Designing a minibinder for an N-acetyltransferase domain

This site poses a problem of mixed chemistry. Its helices and loops set isoleucine, proline and tyrosine side chains among lysines, asparagines and acidic residues, so a binder must cover nonpolar surface while accommodating polar groups close by. The target is an N-acetyltransferase domain-containing protein, and the binder is an 86-residue helical miniprotein. All structures and binding outcomes here come from computation, not measurement.

Target sequence: MKTIKTKQEYNEIINIRKKVFIEEQKVPQVIEIDEYEKEATHFIMYLNKEPIGCARIRFNNFAKLERIAVLKKHRRNGFGKRLTEFLIDYCHKKNIFDIHLNSQLYVADFYEKIGFKKVGEVFYEAGIKHVEMVLENP

Starting binder sequence: NEEEEEERENKKLRRKLRVELKELRRLRKEGASAKEVEKAVKKLLKVLEEEGLPFVASRIGYAWKYDKGSVDKLIKVVETLIELFN

Computed backbone of the complex, before any changes:
Amino acid sequence: MKTIKTKQEYNEIINIRKKVFIEEQKVPQVIEIDEYEKEATHFIMYLNKEPIGCARIRFNNFAKLERIAVLKKHRRNGFGKRLTEFLIDYCHKKNIFDIHLNSQLYVADFYEKIGFKKVGEVFYEAGIKHVEMVLENP
Amino acid sequence: NEEEEEERENKKLRRKLRVELKELRRLRKEGASAKEVEKAVKKLLKVLEEEGLPFVASRIGYAWKYDKGSVDKLIKVVETLIELFN
Repeated sequence: MKTIKTKQEYNEIINIRKKVFIEEQKVPQVIEIDEYEKEATHFIMYLNKEPIGCARIRFNNFAKLERIAVLKKHRRNGFGKRLTEFLIDYCHKKNIFDIHLNSQLYVADFYEKIGFKKVGEVFYEAGIKHVEMVLENP
Repeated sequence: NEEEEEERENKKLRRKLRVELKELRRLRKEGASAKEVEKAVKKLLKVLEEEGLPFVASRIGYAWKYDKGSVDKLIKVVETLIELFN
């Protein structure tokens, strides 16, 4: 798991987002190359040189974890947890402890087991229910 | 070194994208036909592919095909890519 340095690494992140969000979930509008892309820190996860997961973090008054994806064939192997924990550690190393994400509702239990807590109301984004989650200070 | 080579590649990419951005802005200003805009989109995708970004090109092509071809959105995407590799 690492921050990206090259345009080739960014290209691989876009492929993972396409496979997960467009091809699998059928929500092409959710993964636009948006205005926050230039400000975000981008992350890629490798397994034996194969890119298998990605994420980004936006840093403002708090860290927002976004675009978290693991390729379907590599799920349920603990990689989602390892990816999320790496992102949390990255934030902590920057002395940022206020960490947020918007989870698809059906995935919220996964983040709760890591230490996130639901906050606010359920909302829709691209036709899918979401809830904001905040990392509780352990 | 690798850092200098990456910056040279990024500078080349930015230069090529600025050419395409100028054309997209002109087409928006002139209210160009759908055929003229489509030609410019295909050239943009080819530039991205040639610069080693085939998945970025594919994502943009998908959005153009299924998001009703907004030139304004394309301009914002190209601007973002230029800044991302700045």

Each variant is made from the baseline, the best design up to that point, and is compared with it. All mutations are in the binder.

1. The mutation p.Leu53Phe is predicted to be strongly unfavorable for binding. Leu53, in the loop before the binder's third helix, packs against target Lys7 and Asn11. With phenylalanine, no reliable bound arrangement emerges, suggesting that a rigid ring fits this spot poorly. Leucine stays.

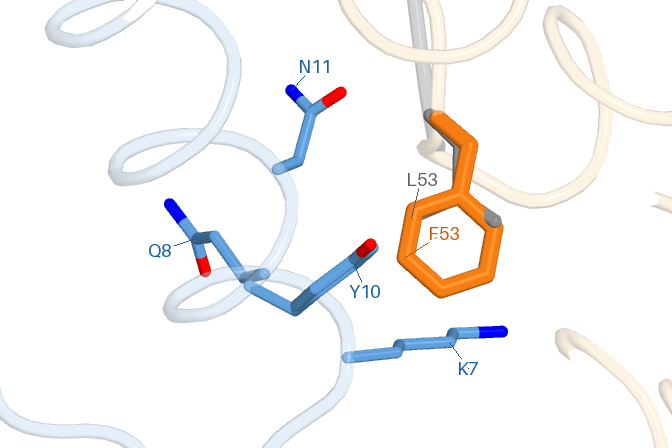
The mutation p.Leu53Phe near target Lys7, Gln8, Tyr10 and Asn11, with the old side chain gray, the new one orange and target residues blue. These views use one predicted model apiece and draw its polar contacts as dashes; the text goes by what most predictions agree on, which may be fewer bonds.

2. Computationally, the binder carrying p.Phe85Tyr binds far less favorably than the baseline. Phe85, in the fourth helix, rests against target Lys7 and Tyr10. Tyrosine adds only a hydroxyl, yet the complex can no longer be modelled with confidence. The site may disfavor a polar group, and phenylalanine is kept.

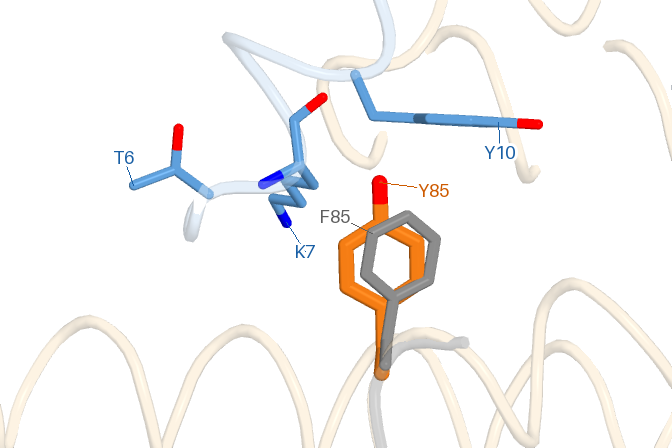
The mutation p.Phe85Tyr beside target Thr6, Lys7 and Tyr10.

3. For p.Phe55Ile, predicted binding is weakened. Phe55, in the third helix, packs on target Asn11 and Asn15 and makes a backbone hydrogen bond to Asn11. Isoleucine preserves these contacts and reaches target Ile14, but binder Ser58 and Arg59 lose hydrogen bonds. New contacts with target Lys7 and Lys18 leave the cause unclear. The baseline stands.

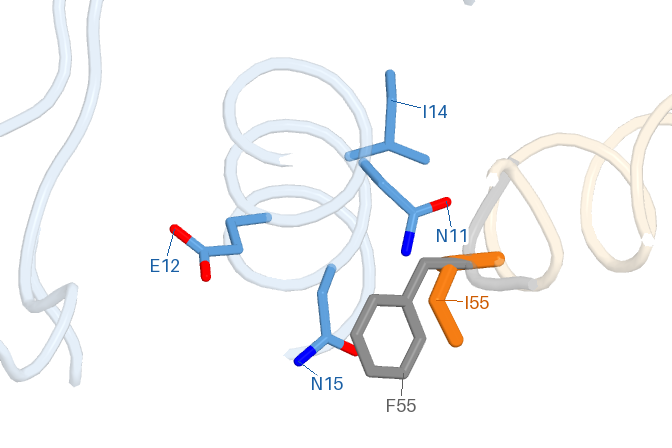
The mutation p.Phe55Ile with target Asn11, Glu12, Ile14 and Asn15.

4. Introducing p.Phe55Tyr lowers the predicted affinity. Tyrosine makes the same contacts as phenylalanine, so its hydroxyl brings no evident benefit. Binder Arg59 again loses its hydrogen bonds to the backbone of target Pro28 and Ile31, though this need not be the cause. The mutation is discarded.

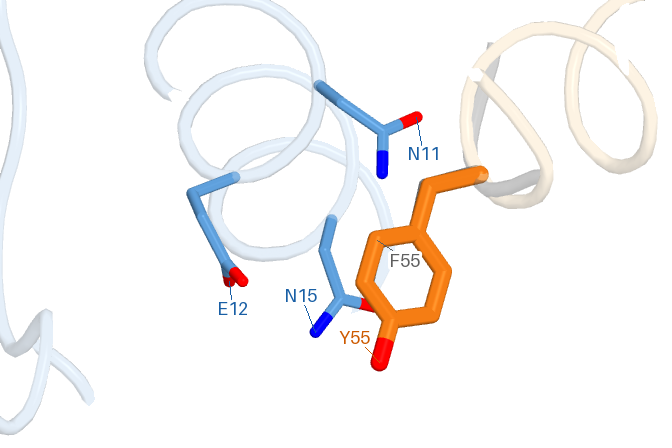
The mutation p.Phe55Tyr with target Asn11, Glu12 and Asn15.

5. Together, p.Glu9Leu and p.Thr80His produce essentially unaltered predicted binding. Position 9, in the first helix, only grazes the target with either residue. In the fourth helix, His80 replaces a marginal contact with packing on target Ile33, Asp34 and Glu35 and a hydrogen bond to the Glu35 backbone. Binder Arg59 loses the same two hydrogen bonds as before, so their loss does not always bring a net penalty. Neither mutation is carried forward.

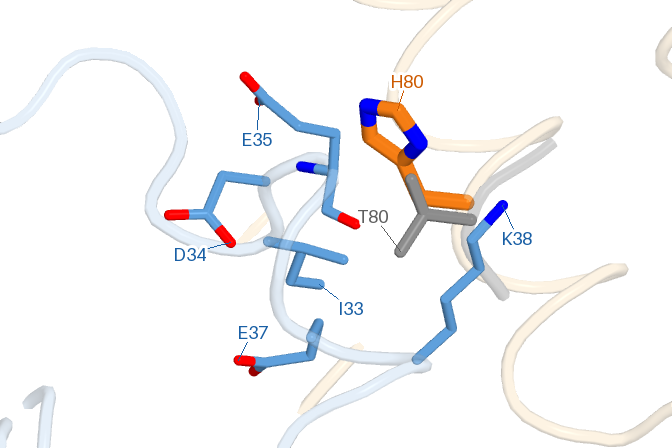
The mutation p.Thr80His with target Ile33, Asp34, Glu35, Glu37 and Lys38.

6. With p.Arg59Leu, computed affinity rises. Arg59, in the third helix, lies against target Ile14, Ile22 and Ile31 and hydrogen bonds to the target backbone. Leucine gives up those bonds and packs on Ile14, Ile31 and Ile33, while binder Glu9 gains a salt bridge to target Lys7. A nonpolar side chain probably suits this isoleucine cluster because it covers the surface without burying a charge. This variant becomes the baseline.

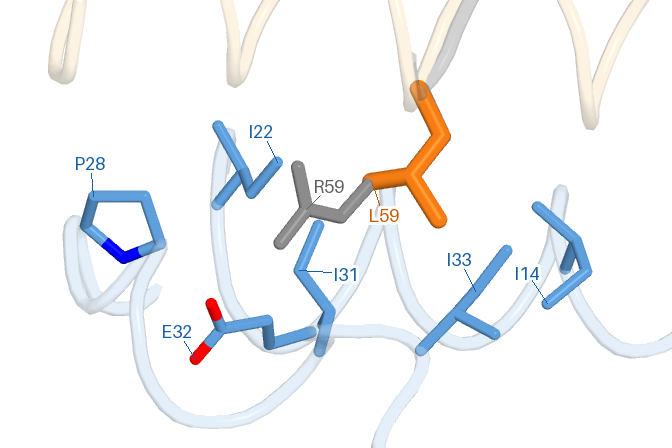
The mutation p.Arg59Leu among target Ile14, Ile22, Pro28, Ile31, Glu32 and Ile33.

7. The mutation p.Pro54Ala is predicted to be neutral for binding. At the start of the third helix, either residue just brushes target Asn11. New contacts elsewhere, including a hydrogen bond from binder Tyr66 to target Gln29, bring no net advantage. Proline remains.

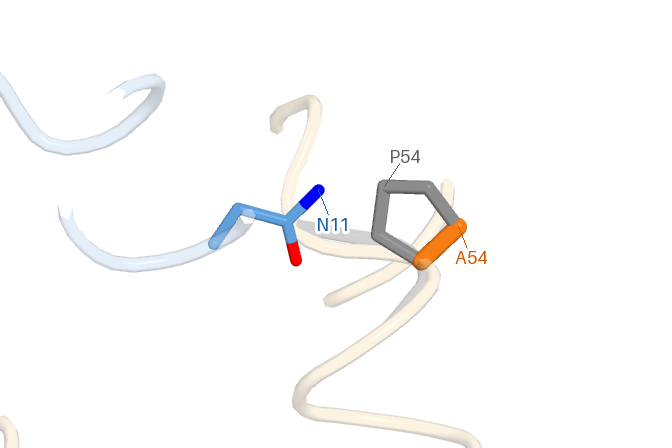
The mutation p.Pro54Ala near target Asn11.

8. In the models, the binder carrying p.Leu53Arg binds much less favorably than the baseline. Leucine's packing on target Lys7 and Asn11 gives way to a complex with no dependable orientation. Arginine is longer and would bring positive charge near the lysine, both plausible reasons for a poor fit. Leu53 is retained.

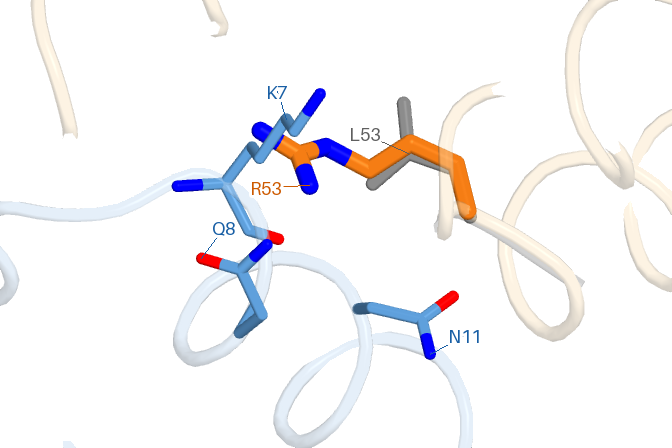
The mutation p.Leu53Arg, laid onto the earlier design's pose, with target Lys7, Gln8 and Asn11.

9. For p.Glu9Asp, predicted binding is about unchanged. Glu9 packs on target Lys7 and forms a salt bridge with it, whereas the shorter aspartate scarcely reaches it. That ion pair therefore seems to contribute little, as is common near solvent. The baseline keeps glutamate.

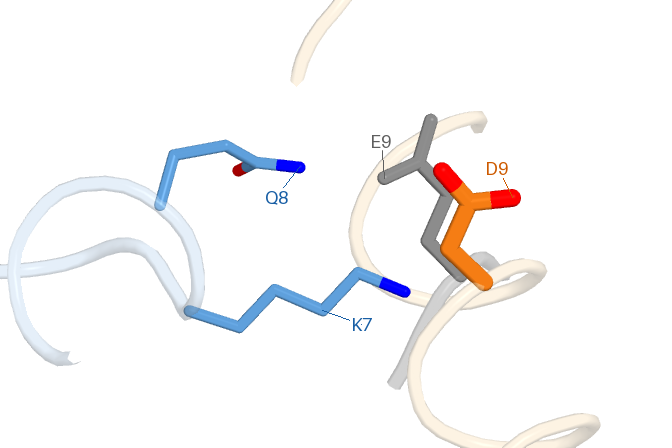
The mutation p.Glu9Asp near target Lys7 and Gln8.

10. Introducing p.Phe55Thr sharply lowers the expected affinity. Threonine keeps the backbone hydrogen bond to target Asn11, adds another bond to it, and packs on Ile14 and Asn15. It loses the packing on Asn11, and binder Glu51 loses its salt bridge to target Lys7. These changes do not clearly account for so large a drop. Phe55 stays.

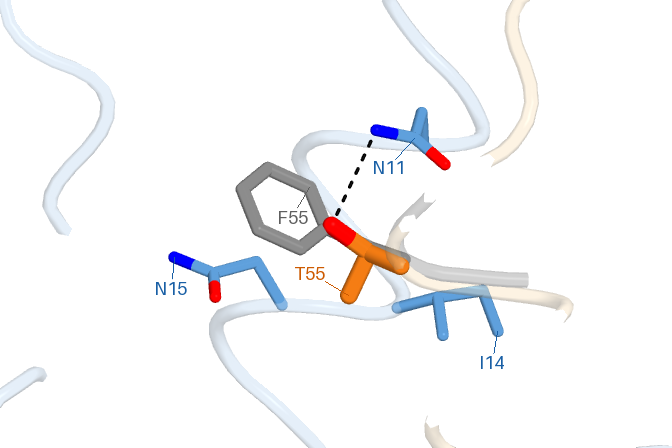
The mutation p.Phe55Thr with target Asn11, Ile14 and Asn15.

11. The pair p.Glu9Ala and p.Phe55Leu produces far weaker predicted binding. Leu55 retains phenylalanine's contacts, but Ala9 cannot form a salt bridge with target Lys7, and the bridge from binder Glu51 also disappears. Earlier tolerance at position 9 casts suspicion on position 55, although this variant cannot separate the two. Both mutations are dropped.

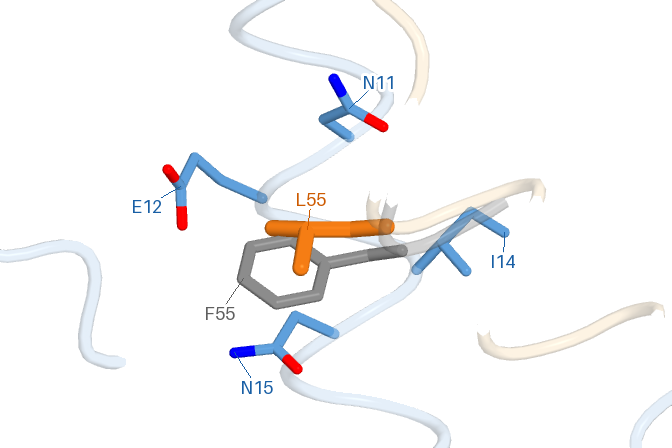
The mutation p.Phe55Leu with target Asn11, Glu12, Ile14 and Asn15.

12. With p.Phe85Glu, computed affinity falls. The ring's packing on target Lys7 and Tyr10 is lost, and glutamate finds no lasting partner despite the nearby lysine. As with tyrosine, the result suggests a preference for a wholly nonpolar side chain, though it leaves unexplained why tyrosine costs more. Phenylalanine is kept.

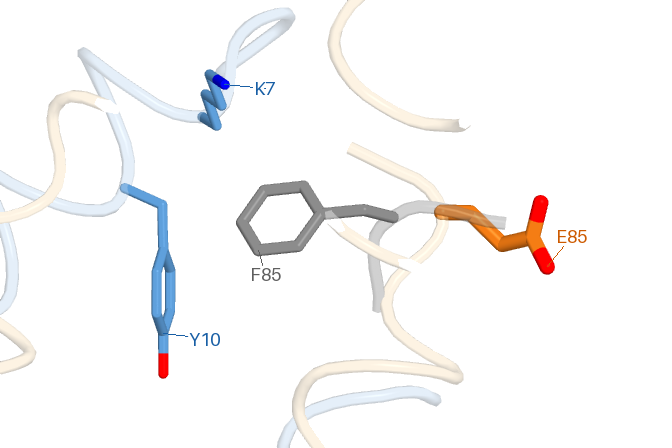
The mutation p.Phe85Glu beside target Lys7 and Tyr10.

13. The mutation p.Phe55Asn is predicted to be roughly neutral for binding. Asparagine keeps the backbone hydrogen bond to target Asn11, adds a bond to that residue's backbone, and packs on Asn11, Ile14 and Asn15. Its amide may compensate for the missing ring, which is evidently not indispensable. The baseline is unchanged.

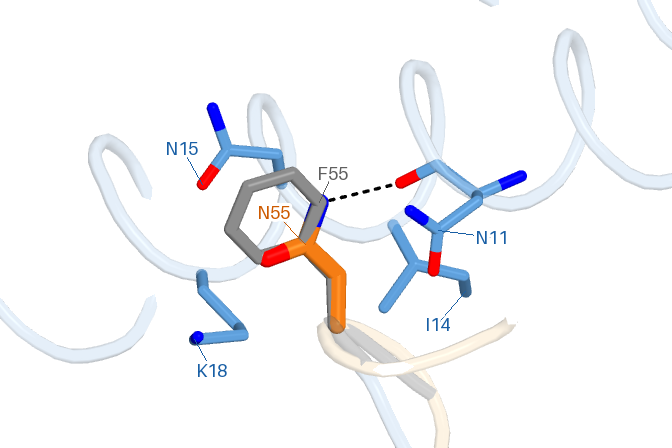
The mutation p.Phe55Asn with target Asn11, Ile14, Asn15 and Lys18.

14. Computationally, the binder carrying p.Glu49Arg and p.Thr80His binds more favorably than the baseline. Position 49, in the second helix, makes no persistent target contact before or after. Thr80 packs only on target Ile33, whereas the broader histidine also covers Asp34 and Glu35, and binder Tyr66 now packs on and hydrogen bonds to target Gln29. Wider coverage of the loop is a plausible explanation, but neither mutation is tested alone, and His80 gave no net gain in variant 5. Both enter the baseline.

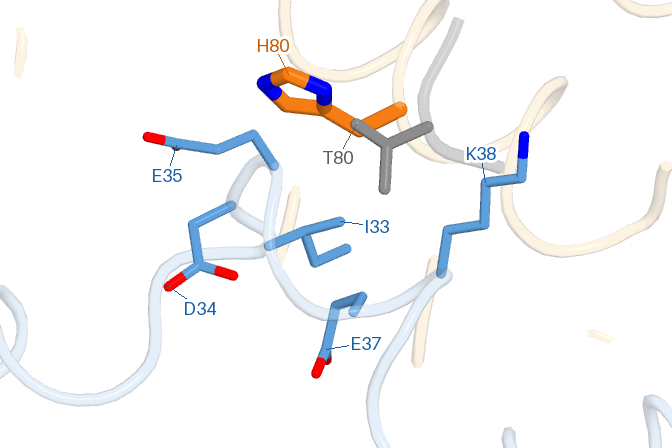
The mutation p.Thr80His with target Ile33, Asp34, Glu35, Glu37 and Lys38.

15. For p.Val77Thr, predicted binding is improved. This fourth-helix mutation exchanges a methyl group for a hydroxyl while preserving both the branched shape and the packing on target Ile33. Binder His80 gains a hydrogen bond to the Ile33 backbone, so the benefit may be indirect, through a better seating against the loop. Thr77 joins the baseline.

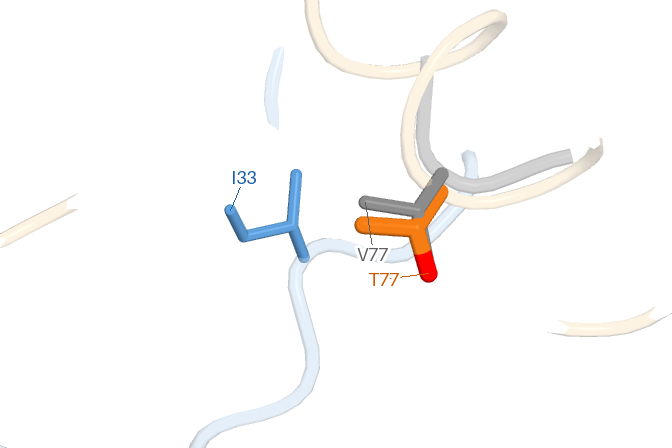
The mutation p.Val77Thr against target Ile33.

16. Introducing p.Leu59Asn lowers the modelled affinity. Leucine packs on target Ile14, Ile31 and Ile33, but asparagine retains only Ile14, and binder Ser58 loses its packing on target Lys18. Together with the arginine comparison, this supports the inference that the cluster favors a hydrocarbon side chain. Leucine stays.

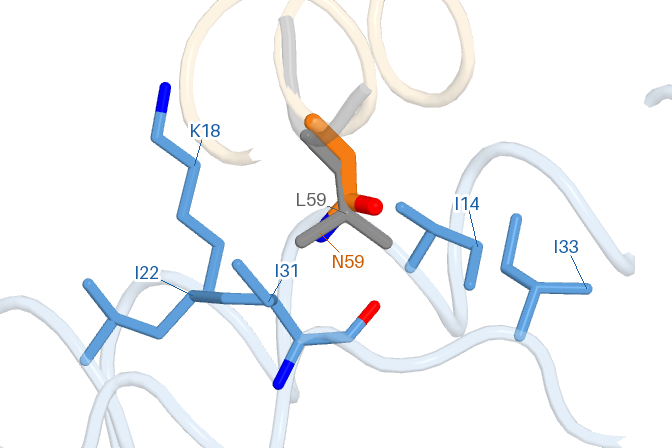
The mutation p.Leu59Asn among target Ile14, Lys18, Ile22, Ile31 and Ile33.

17. The mutation p.Phe55Met produces weaker predicted binding. Methionine keeps the backbone hydrogen bond to target Asn11 and the packing on Asn11 and Asn15, so the contacts offer no explanation. Hydrophobic character alone is apparently insufficient here, and Phe55 remains.

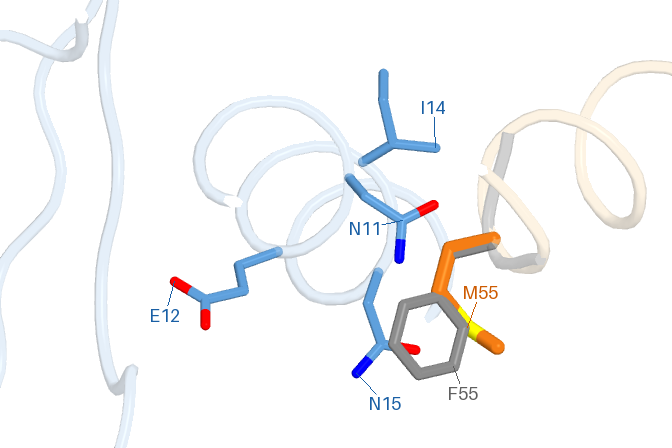
The mutation p.Phe55Met with target Asn11, Glu12, Ile14 and Asn15.

18. With p.Tyr62Glu, expected affinity drops. Tyr62, in the third helix, lies against target Ile22 and Pro28, whereas glutamate makes no stable contact. A broad ring probably suits these nonpolar residues better than a carboxylate, which prefers water. Tyrosine is retained.

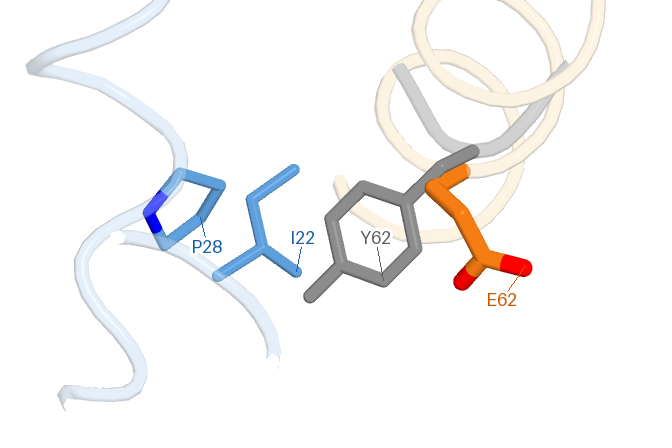
The mutation p.Tyr62Glu near target Ile22 and Pro28.

19. The mutation p.Leu53Asn is predicted to be highly unfavorable for binding. Asparagine is close to leucine in size, yet the packing on target Lys7 and Asn11 is replaced by an uncertain binding mode. Since phenylalanine and arginine behave similarly, this position appears to need both leucine's shape and its nonpolar character. The baseline stands.

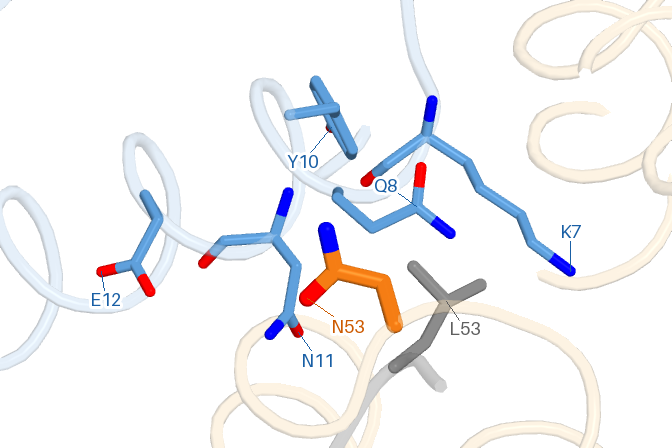
The mutation p.Leu53Asn, laid onto the earlier design's pose, with target Lys7, Gln8, Tyr10, Asn11 and Glu12.

The best design overall is variant 15, which carries p.Glu49Arg, p.Arg59Leu, p.Val77Thr and p.Thr80His. It is predicted to bind far better than the starting design, and its interface is modelled with confidence.

Final binder sequence: NEEEEEERENKKLRRKLRVELKELRRLRKEGASAKEVEKAVKKLLKVLREEGLPFVASLIGYAWKYDKGSVDKLIKTVEHLIELFN

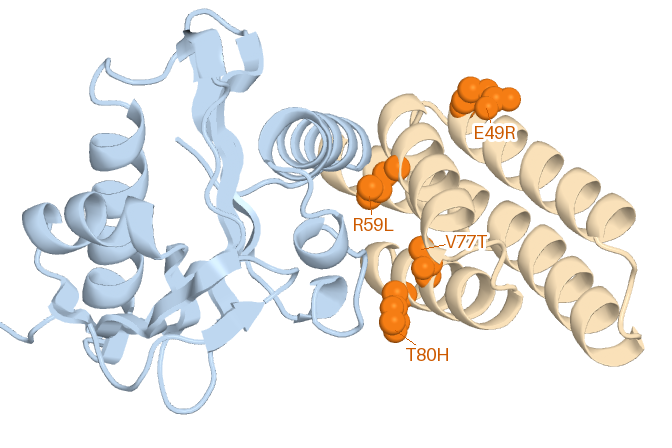
The final complex, with the target pale blue, the binder pale orange and side chains that differ from the start shown as orange spheres.

For this target, the predictions favor closely fitted nonpolar side chains at four binder positions: Leu53 against target Lys7 and Asn11, Leu59 in the cluster of Ile14, Ile31 and Ile33, Tyr62 with its ring on Ile22 and Pro28, and Phe85 against Lys7 and Tyr10. They disfavor every charged or polar alternative tried at these positions, as well as an aromatic ring at 53.

Beside target Asn11 and Asn15, the predictions favor phenylalanine or asparagine at binder position 55, and argue against isoleucine, tyrosine, threonine, methionine and, less certainly, leucine. Along the target loop from Ile33 to Glu35, they favor a small, branched, polar threonine at 77 and a histidine at 80 that can hydrogen bond to the backbone, although the histidine's benefit is seen only alongside Arg49. Binder positions 9 and 54 appear more tolerant. An added contact or hydrogen bond is no guarantee of tighter predicted binding, and the models favor matching each side chain's shape and polarity to the surface beneath it.